Client: This site mixes aspartates and arginines on helices with a proline-containing loop. How can an antibody satisfy both charges while covering the nonpolar patches? The target is the putative catalytic core domain of a Micromonosporaceae MazG NTP pyrophosphohydrolase.

Target: MTAHETLATAARRIAGQLDTRGNPNLKGLPETLCRALKVQEEAGELAQAVIGVLGQNPRKGVTHTWEDVIAEAIDVAMSALVFAETVLADDPTGLDDRLDYHLDRLRRRAAASGAPEIGLHTEGTNDRQWAA

Starting Fv: VH: QVQLTESGPGLVAPSQSLSITCTVSGFSLTDYGVHWVRQPPGKGLEWLVVILHKGSTQYNSALKSRLSISKDNSKSQVFLKMNSLQTDDTAMYYCARGGSMGYWGQGTTLTVSS VL: DIELTQSPATLSVTPGDSVSLSCRASQSVKEFLHWYQQKSHESPRLLIKYVRILESGIPSRFSGSGSGTDFTLSINSVETEDFGMYFCQQAHSVPLTFGGGTKLEIK

Structure prediction before any mutation:
Amino acid sequence: MTAHETLATAARRIAGQLDTRGNPNLKGLPETLCRALKVQEEAGELAQAVIGVLGQNPRKGVTHTWEDVIAEAIDVAMSALVFAETVLADDPTGLDDRLDYHLDRLRRRAAASGAPEIGLHTEGTNDRQWAA
Amino acid sequence: QVQLTESGPGLVAPSQSLSITCTVSGFSLTDYGVHWVRQPPGKGLEWLVVILHKGSTQYNSALKSRLSISKDNSKSQVFLKMNSLQTDDTAMYYCARGGSMGYWGQGTTLTVSS
Amino acid sequence: DIELTQSPATLSVTPGDSVSLSCRASQSVKEFLHWYQQKSHESPRLLIKYVRILESGIPSRFSGSGSGTDFTLSINSVETEDFGMYFCQQAHSVPLTFGGGTKLEIK
Repeated sequence: MTAHETLATAARRIAGQLDTRGNPNLKGLPETLCRALKVQEEAGELAQAVIGVLGQNPRKGVTHTWEDVIAEAIDVAMSALVFAETVLADDPTGLDDRLDYHLDRLRRRAAASGAPEIGLHTEGTNDRQWAA
Repeated sequence: QVQLTESGPGLVAPSQSLSITCTVSGFSLTDYGVHWVRQPPGKGLEWLVVILHKGSTQYNSALKSRLSISKDNSKSQVFLKMNSLQTDDTAMYYCARGGSMGYWGQGTTLTVSS
Repeated sequence: DIELTQSPATLSVTPGDSVSLSCRASQSVKEFLHWYQQKSHESPRLLIKYVRILESGIPSRFSGSGSGTDFTLSINSVETEDFGMYFCQQAHSVPLTFGGGTKLEIK
């Protein structure tokens, strides 16, 4: 395997950066809870990007691109993983193993329901009906 | 290319102290925790201690009074110390990475004998 | 401490046989249960994590099942390279603990 940063390693690195650069008055449980709240904050930024790419406010017009929307969606996912890493930092199982465990459970649920197995299927259509 | 390698004294007299080093490569100690596990000759596996990526430690309570673990992230080394060695501490000593221990060193034999 | 009891202590089989190894926990470990193989003079090798997830490079003839307190490692059509010791390990509670092992040997 070539050296490649996994999502778990990236989350661990980001959590470490936050540990060193965060507000020292929020150490411990308050900081951990703020990392959970960060997920909601990023979801709000995703919503803002979607509204902006559609130009929903006629006075402002189109203010975002689909690249912005994708970036915010990734930020939501990463903020959730950073929170999970923060909770698991003192757990011997670690984030990598817990991701494997939960992904396996999701695969088993999909198979039991009879749903087609598409995995992390990102079969893109070139359908641009939402693009401005 | 993840590798762990233990190095230790081999033979030690009773009541002395042990220091064993686990040198790692192919990953950072700031990303993964490292466990110590021992195996007496012809017997099963006994978990001793873990040092996690942020430096927190969890010990097997039966041995906690005699064990300490530390690491040097920049040297990629984990250190196990054990005091008051007795003959029943004779075992193969392994270091291993992760919660499910997917990567193990080759082990180093410790013999405690007069 | 959570005790893991493995049975049988020894299985004598002919290559090509299919076998099942049992691991029983003294209290629920949910699905935080892993399986290792150890051949003579070698380090343990992780086979299966979280009851049923095969580690990379492990042959598909190995499989795992169970939850809670009762777990099984199955080997479909044993090969000569499979002989050795098998250990279960729980990762639910500290201290992490291993079973006493099952020796798989040639008949």

Consultant: Every structure and binding effect here, however plausible, is computed rather than measured. Numbering runs sequentially along each chain, not by an antibody scheme. Antibody residues are labelled heavy or light; the others are the target's.

Client: What comes of heavy D to G at position 31, L to I at 52 and G to A at 99?

Consultant: That variant ranks far lower. Originally, heavy D31 lies against R12, heavy L52 against D90, and the heavy G99 backbone hydrogen-bonds to P92. No reliable pose emerges to show what changes, and the start remains the running best.

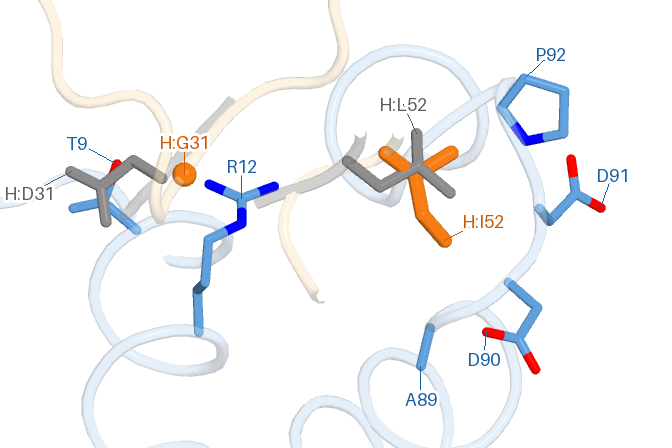
Heavy L52I and D31G near R12 and D90, with old side chains gray, new ones orange and target residues blue. Each close-up shows one of several predicted models, with close polar atoms joined by dashes; the text counts only contacts that most of the models share.

Client: And heavy G to L at position 98, with light Y to F at 50 and R to L at 52?

Consultant: It ranks about level and is not kept. Heavy L98 covers P92, light F50 retains tyrosine's contacts with D97 and Y101, and light L52 removes a positive charge beside R108. Losing the heavy G99 hydrogen bond and light E31's salt bridge to R108 may offset that.

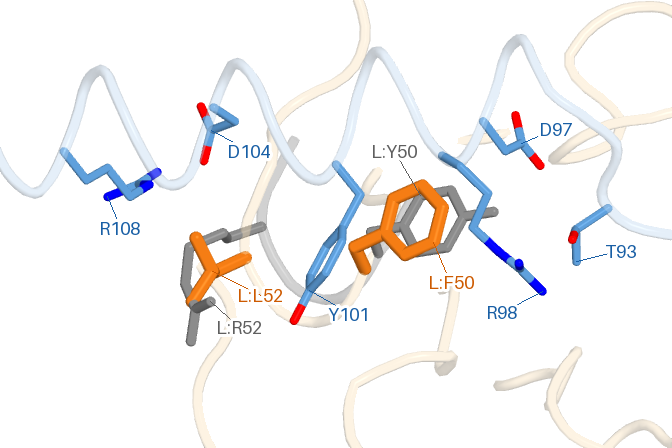
Light Y50F and R52L beside D97, Y101 and R108.

Client: What about heavy L to T at position 52 and S to D at 56?

Consultant: The pair is predicted to diminish binding sharply. Both original CDR-H2 residues meet D90, the serine through a hydrogen bond. Aspartate could repel that carboxylate, but the new pose is too uncertain to tell.

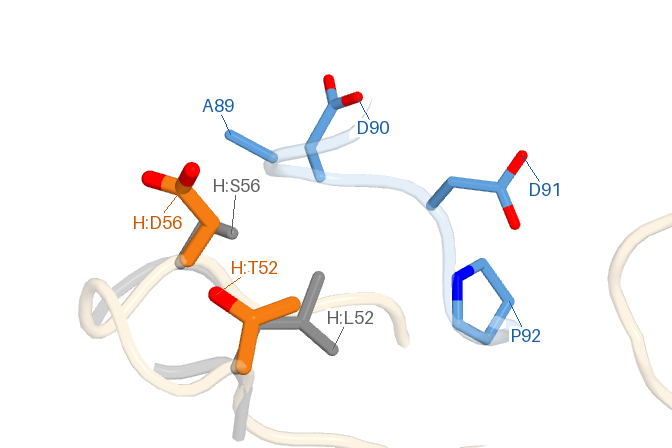
Heavy L52T and S56D near D90.

Client: Suppose heavy Y to D at position 32, with light Y to D at 50 and V to I at 94?

Consultant: That is a much poorer predicted binder, with no dependable pose. Heavy Y32 hydrogen-bonds to D96 and light Y50 rests against D97, so both aspartates plausibly face like charges. Light V94 only grazes P92.

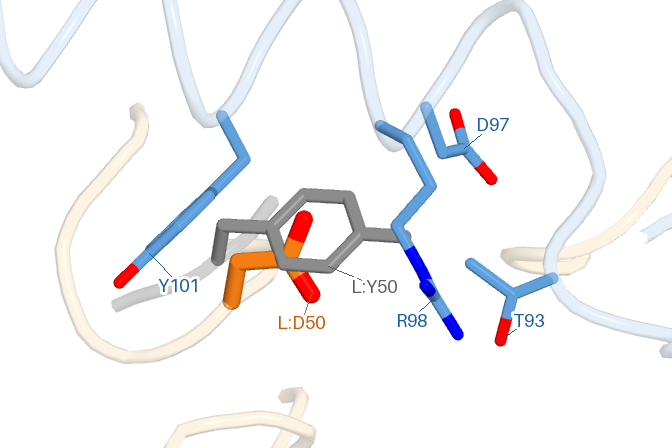
Light Y50D beside D97 and Y101.

Client: How about heavy D to N at position 31 and light K to V at 49?

Consultant: They are computed to be strongly unfavorable, and the placement is uncertain. Heavy D31 hydrogen-bonds to R12 through its backbone, which asparagine could preserve. Valine cannot replace the salt bridges from framework residue light K49 to D97 and D100, making it the likelier culprit.

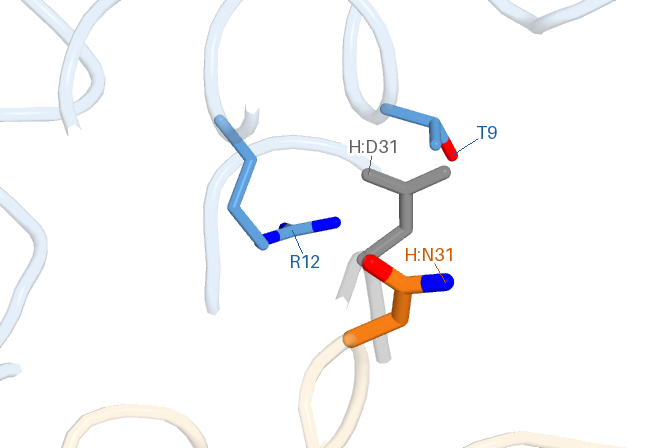
Heavy D31N near T9 and R12.

Client: Heavy L to V at position 52, with light Y to D at 50 and I to T at 53?

Consultant: The variant ranks far lower, without a trustworthy pose. It shrinks side chains lying against D90, Y101 and D104, and again puts aspartate near D97. Any of these could be responsible.

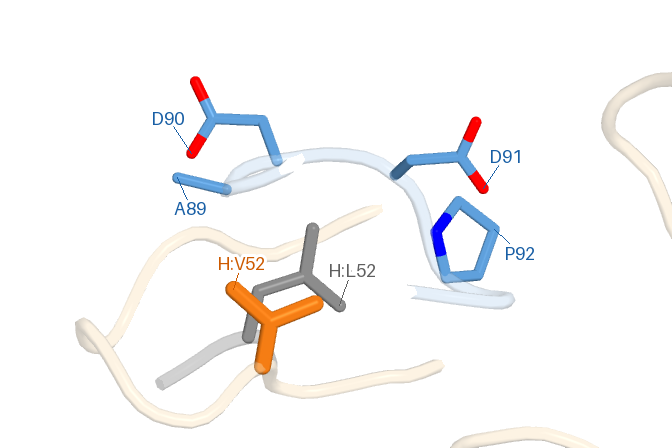
Heavy L52V near D90 and P92.

Client: Heavy D to E at position 31, with light F to E at 32 and I to V at 53?

Consultant: Predicted binding is essentially unchanged, so the start stays. Heavy E31 keeps the backbone bond to R12, light V53 still meets D104, and light E32, like the phenylalanine, only brushes R98.

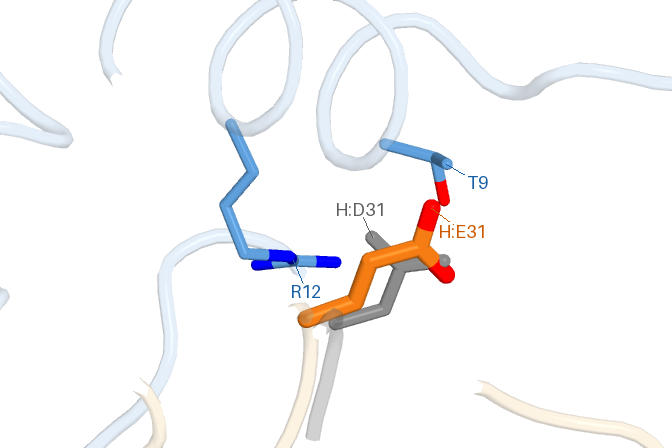
Heavy D31E near T9 and R12.

Client: What of heavy S to D at position 56 and G to L at 99?

Consultant: This is a far poorer predicted binder. Aspartate again replaces a hydrogen-bond donor to D90, while leucine may crowd the CDR-H3 backbone's approach to P92. No credible pose supports either inference.

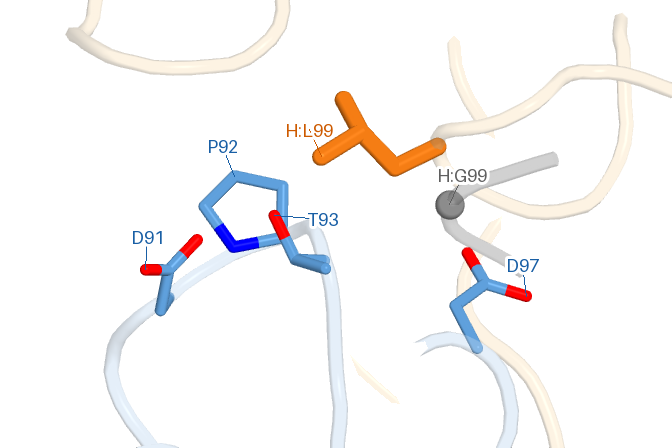
Heavy G99L near P92 and D97.

Client: And heavy G to N at position 98 with light A to V at 91?

Consultant: Together they are predicted to boost binding, giving a new running best. Both originals hardly reach the target's loop. Heavy N98 now lies against P92 and hydrogen-bonds to its backbone, while light V91 meets T93. Filling that space seems to outweigh losing the heavy G99 hydrogen bond, though neither substitution is isolated.

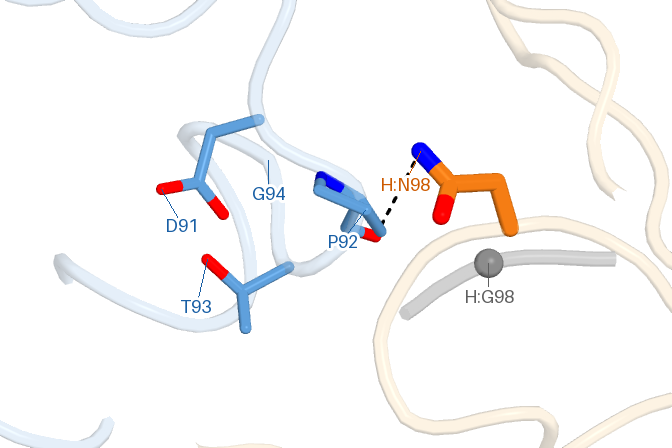
Heavy G98N beside P92 and T93.

Client: From there, heavy L to F at position 52 and light H to R at 92?

Consultant: The effect is computed to be neutral, and neither is kept. The ring extends leucine's D90 contact to D91 and P92, but hydrogen bonds from heavy Y32 and heavy N98 disappear. Light position 92 makes no lasting contact either way.

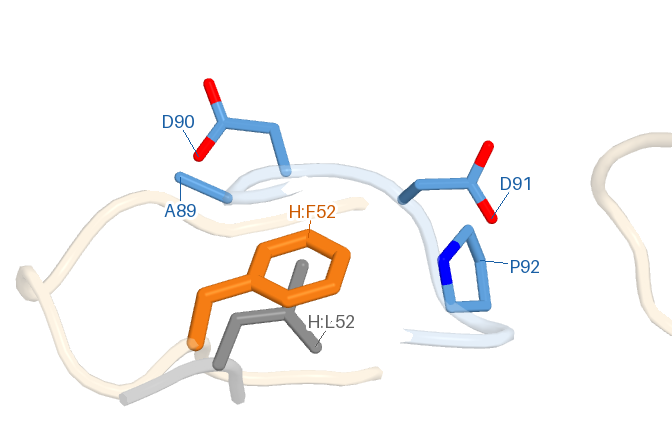
Heavy L52F beside D90, D91 and P92.

Client: Heavy K to V at position 54 and S to W at 56, with light I to N at 53?

Consultant: They rank far lower, with no convincing pose. Valine cannot form heavy K54's salt bridge to D19, tryptophan may crowd D90, and asparagine makes the D104 contact polar. The blame cannot be apportioned.

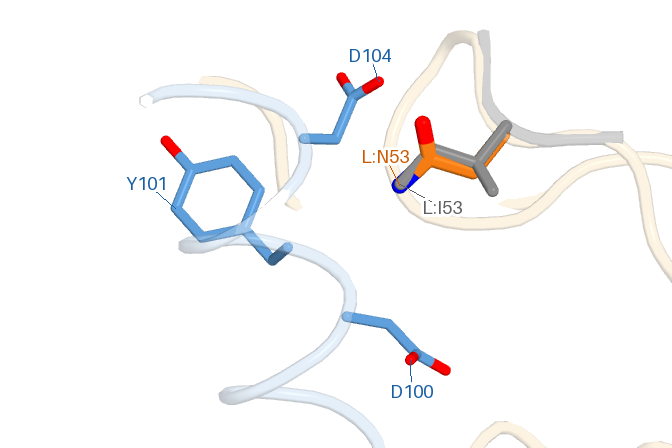
Light I53N near D104, with the variant laid onto the earlier design's pose.

Client: Heavy Q to L at position 58, with light H to R at 92?

Consultant: It ranks about the same and is set aside. Leucine keeps glutamine's P92 contact but not its hydrogen bond to the D90 backbone, suggesting that bond is dispensable. Light R92 again finds no steady partner.

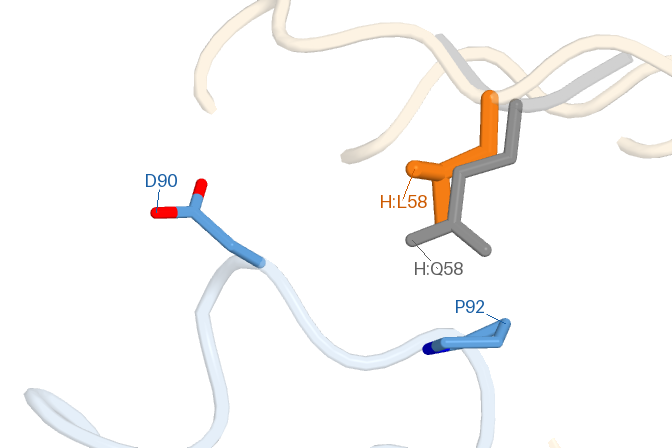
Heavy Q58L beside D90 and P92.

Client: What happens with heavy H to R at position 35 and L to A at 52?

Consultant: The combination is computed to be unfavorable. Arginine hydrogen-bonds to the backbone of P92, which histidine only skims, but alanine gives up the D90 contact. Heavy Q58 and heavy N98 also stop covering P92, and light K49 loses its D97 salt bridge, probably outweighing the gain.

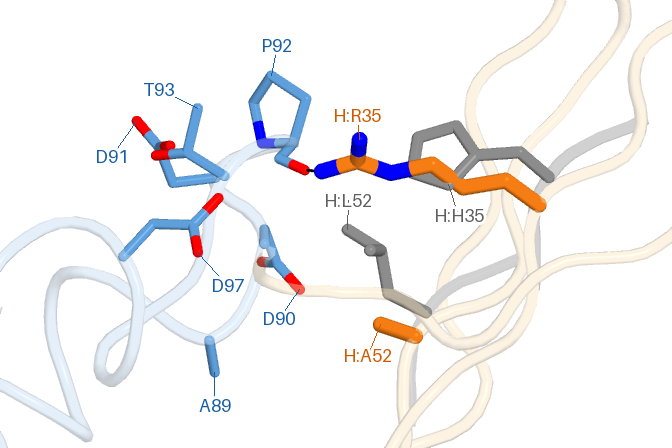
Heavy L52A and H35R around D90 and P92.

Client: Heavy D to S at position 31, with light Y to H at 50 and I to G at 53?

Consultant: That is a poorer predicted binder. Serine keeps the backbone bond to R12 but loses the R13 salt bridge heavy D31 makes in the running best. Glycine nearly abandons D104. Histidine gains a hydrogen bond to D97, apparently too little compensation, as light K49's bridge to that residue goes.

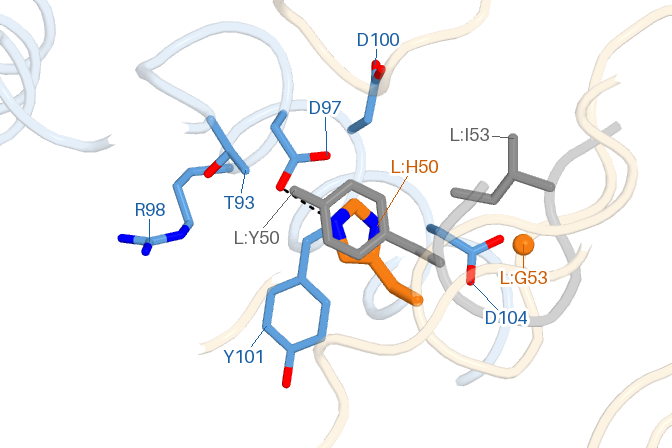
Light Y50H and I53G beside D97, Y101 and D104.

Client: And heavy H to I at position 35 with light E to Q at 31?

Consultant: These are predicted to diminish binding. Glutamine stays against Y101 but cannot form glutamate's salt bridge to R108, and heavy I35 loses histidine's faint P92 contact. The charge may matter, although earlier variants lose that bridge and rank level.

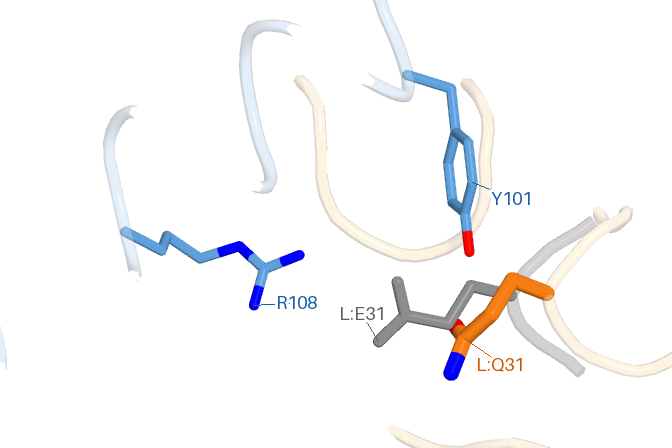
Light E31Q beside Y101 and R108.

Client: Heavy L to F at position 52, with light K to E at 30 and S to G at 93?

Consultant: This variant ranks higher and becomes the running best. Phenylalanine spans D90, D91 and P92, and the heavy G99 backbone bond returns as heavy N98's goes. Neither light position contacts the target steadily, before or after. Since the same phenylalanine appears in a neutral variant, the contacts do not fully explain the gain.

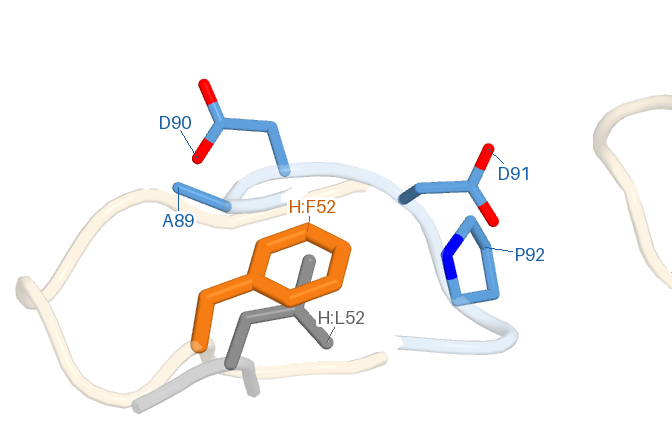
Heavy L52F against D90, D91 and P92.

Client: Then heavy F to Y at position 52 and K to I at 54?

Consultant: Predicted binding holds steady, so neither is adopted. Tyrosine adds a hydrogen bond to the D90 backbone while heavy S56 and heavy Q58 lose theirs to that residue. Isoleucine trades the D19 salt bridge for contact with A89. These exchanges seem to cancel.

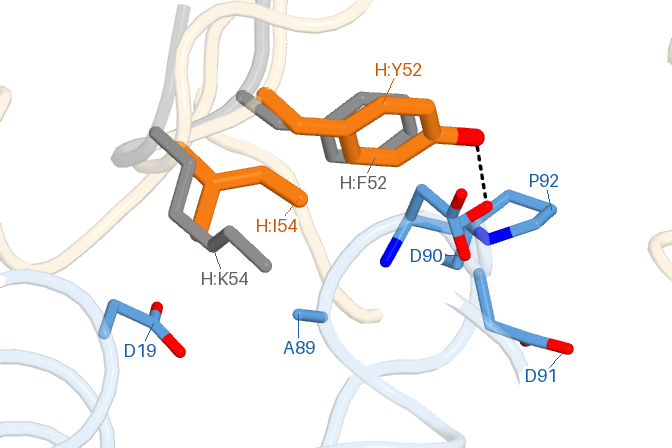
Heavy F52Y and K54I near D19, A89 and D90.

Client: Which design is best overall?

Consultant: The one carrying heavy F52 and N98 with light E30, V91 and G93. It ranks far higher than the start, with a moderately confident predicted interface.

Final Fv: VH: QVQLTESGPGLVAPSQSLSITCTVSGFSLTDYGVHWVRQPPGKGLEWLVVIFHKGSTQYNSALKSRLSISKDNSKSQVFLKMNSLQTDDTAMYYCARNGSMGYWGQGTTLTVSS VL: DIELTQSPATLSVTPGDSVSLSCRASQSVEEFLHWYQQKSHESPRLLIKYVRILESGIPSRFSGSGSGTDFTLSINSVETEDFGMYFCQQVHGVPLTFGGGTKLEIK

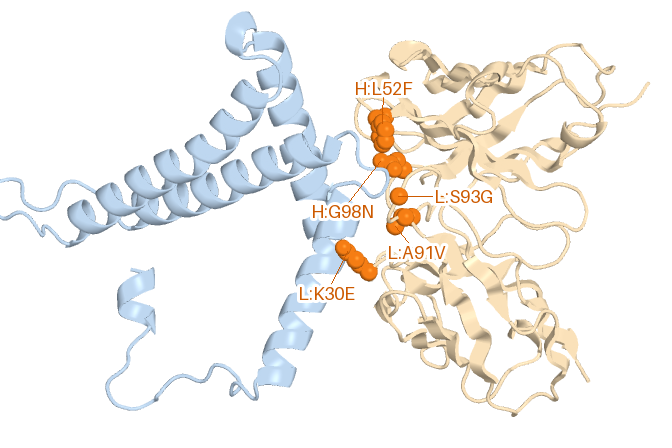
The final complex, target pale blue and binder pale orange, with side chains that differ from the start as orange spheres.

Client: So what does this target want from a binder?

Consultant: The predictions favor close coverage of the loop from D90 to T93: an aromatic at heavy 52, asparagine at heavy 98 and valine at light 91, with glycine retained at heavy 99 and serine at heavy 56. Along the helices, they favor lysine at light 49 facing D97 and D100, acids at heavy 31 and light 31 facing R13 and R108, tyrosine at heavy 32 by D96, tyrosine or phenylalanine at light 50 against Y101, and a branched nonpolar residue at light 53 against D104.

They disfavor variants that put aspartate beside the target's aspartates, shrink heavy 52 or enlarge heavy 99. Because the substitutions come in groups, each single-position preference remains an inference.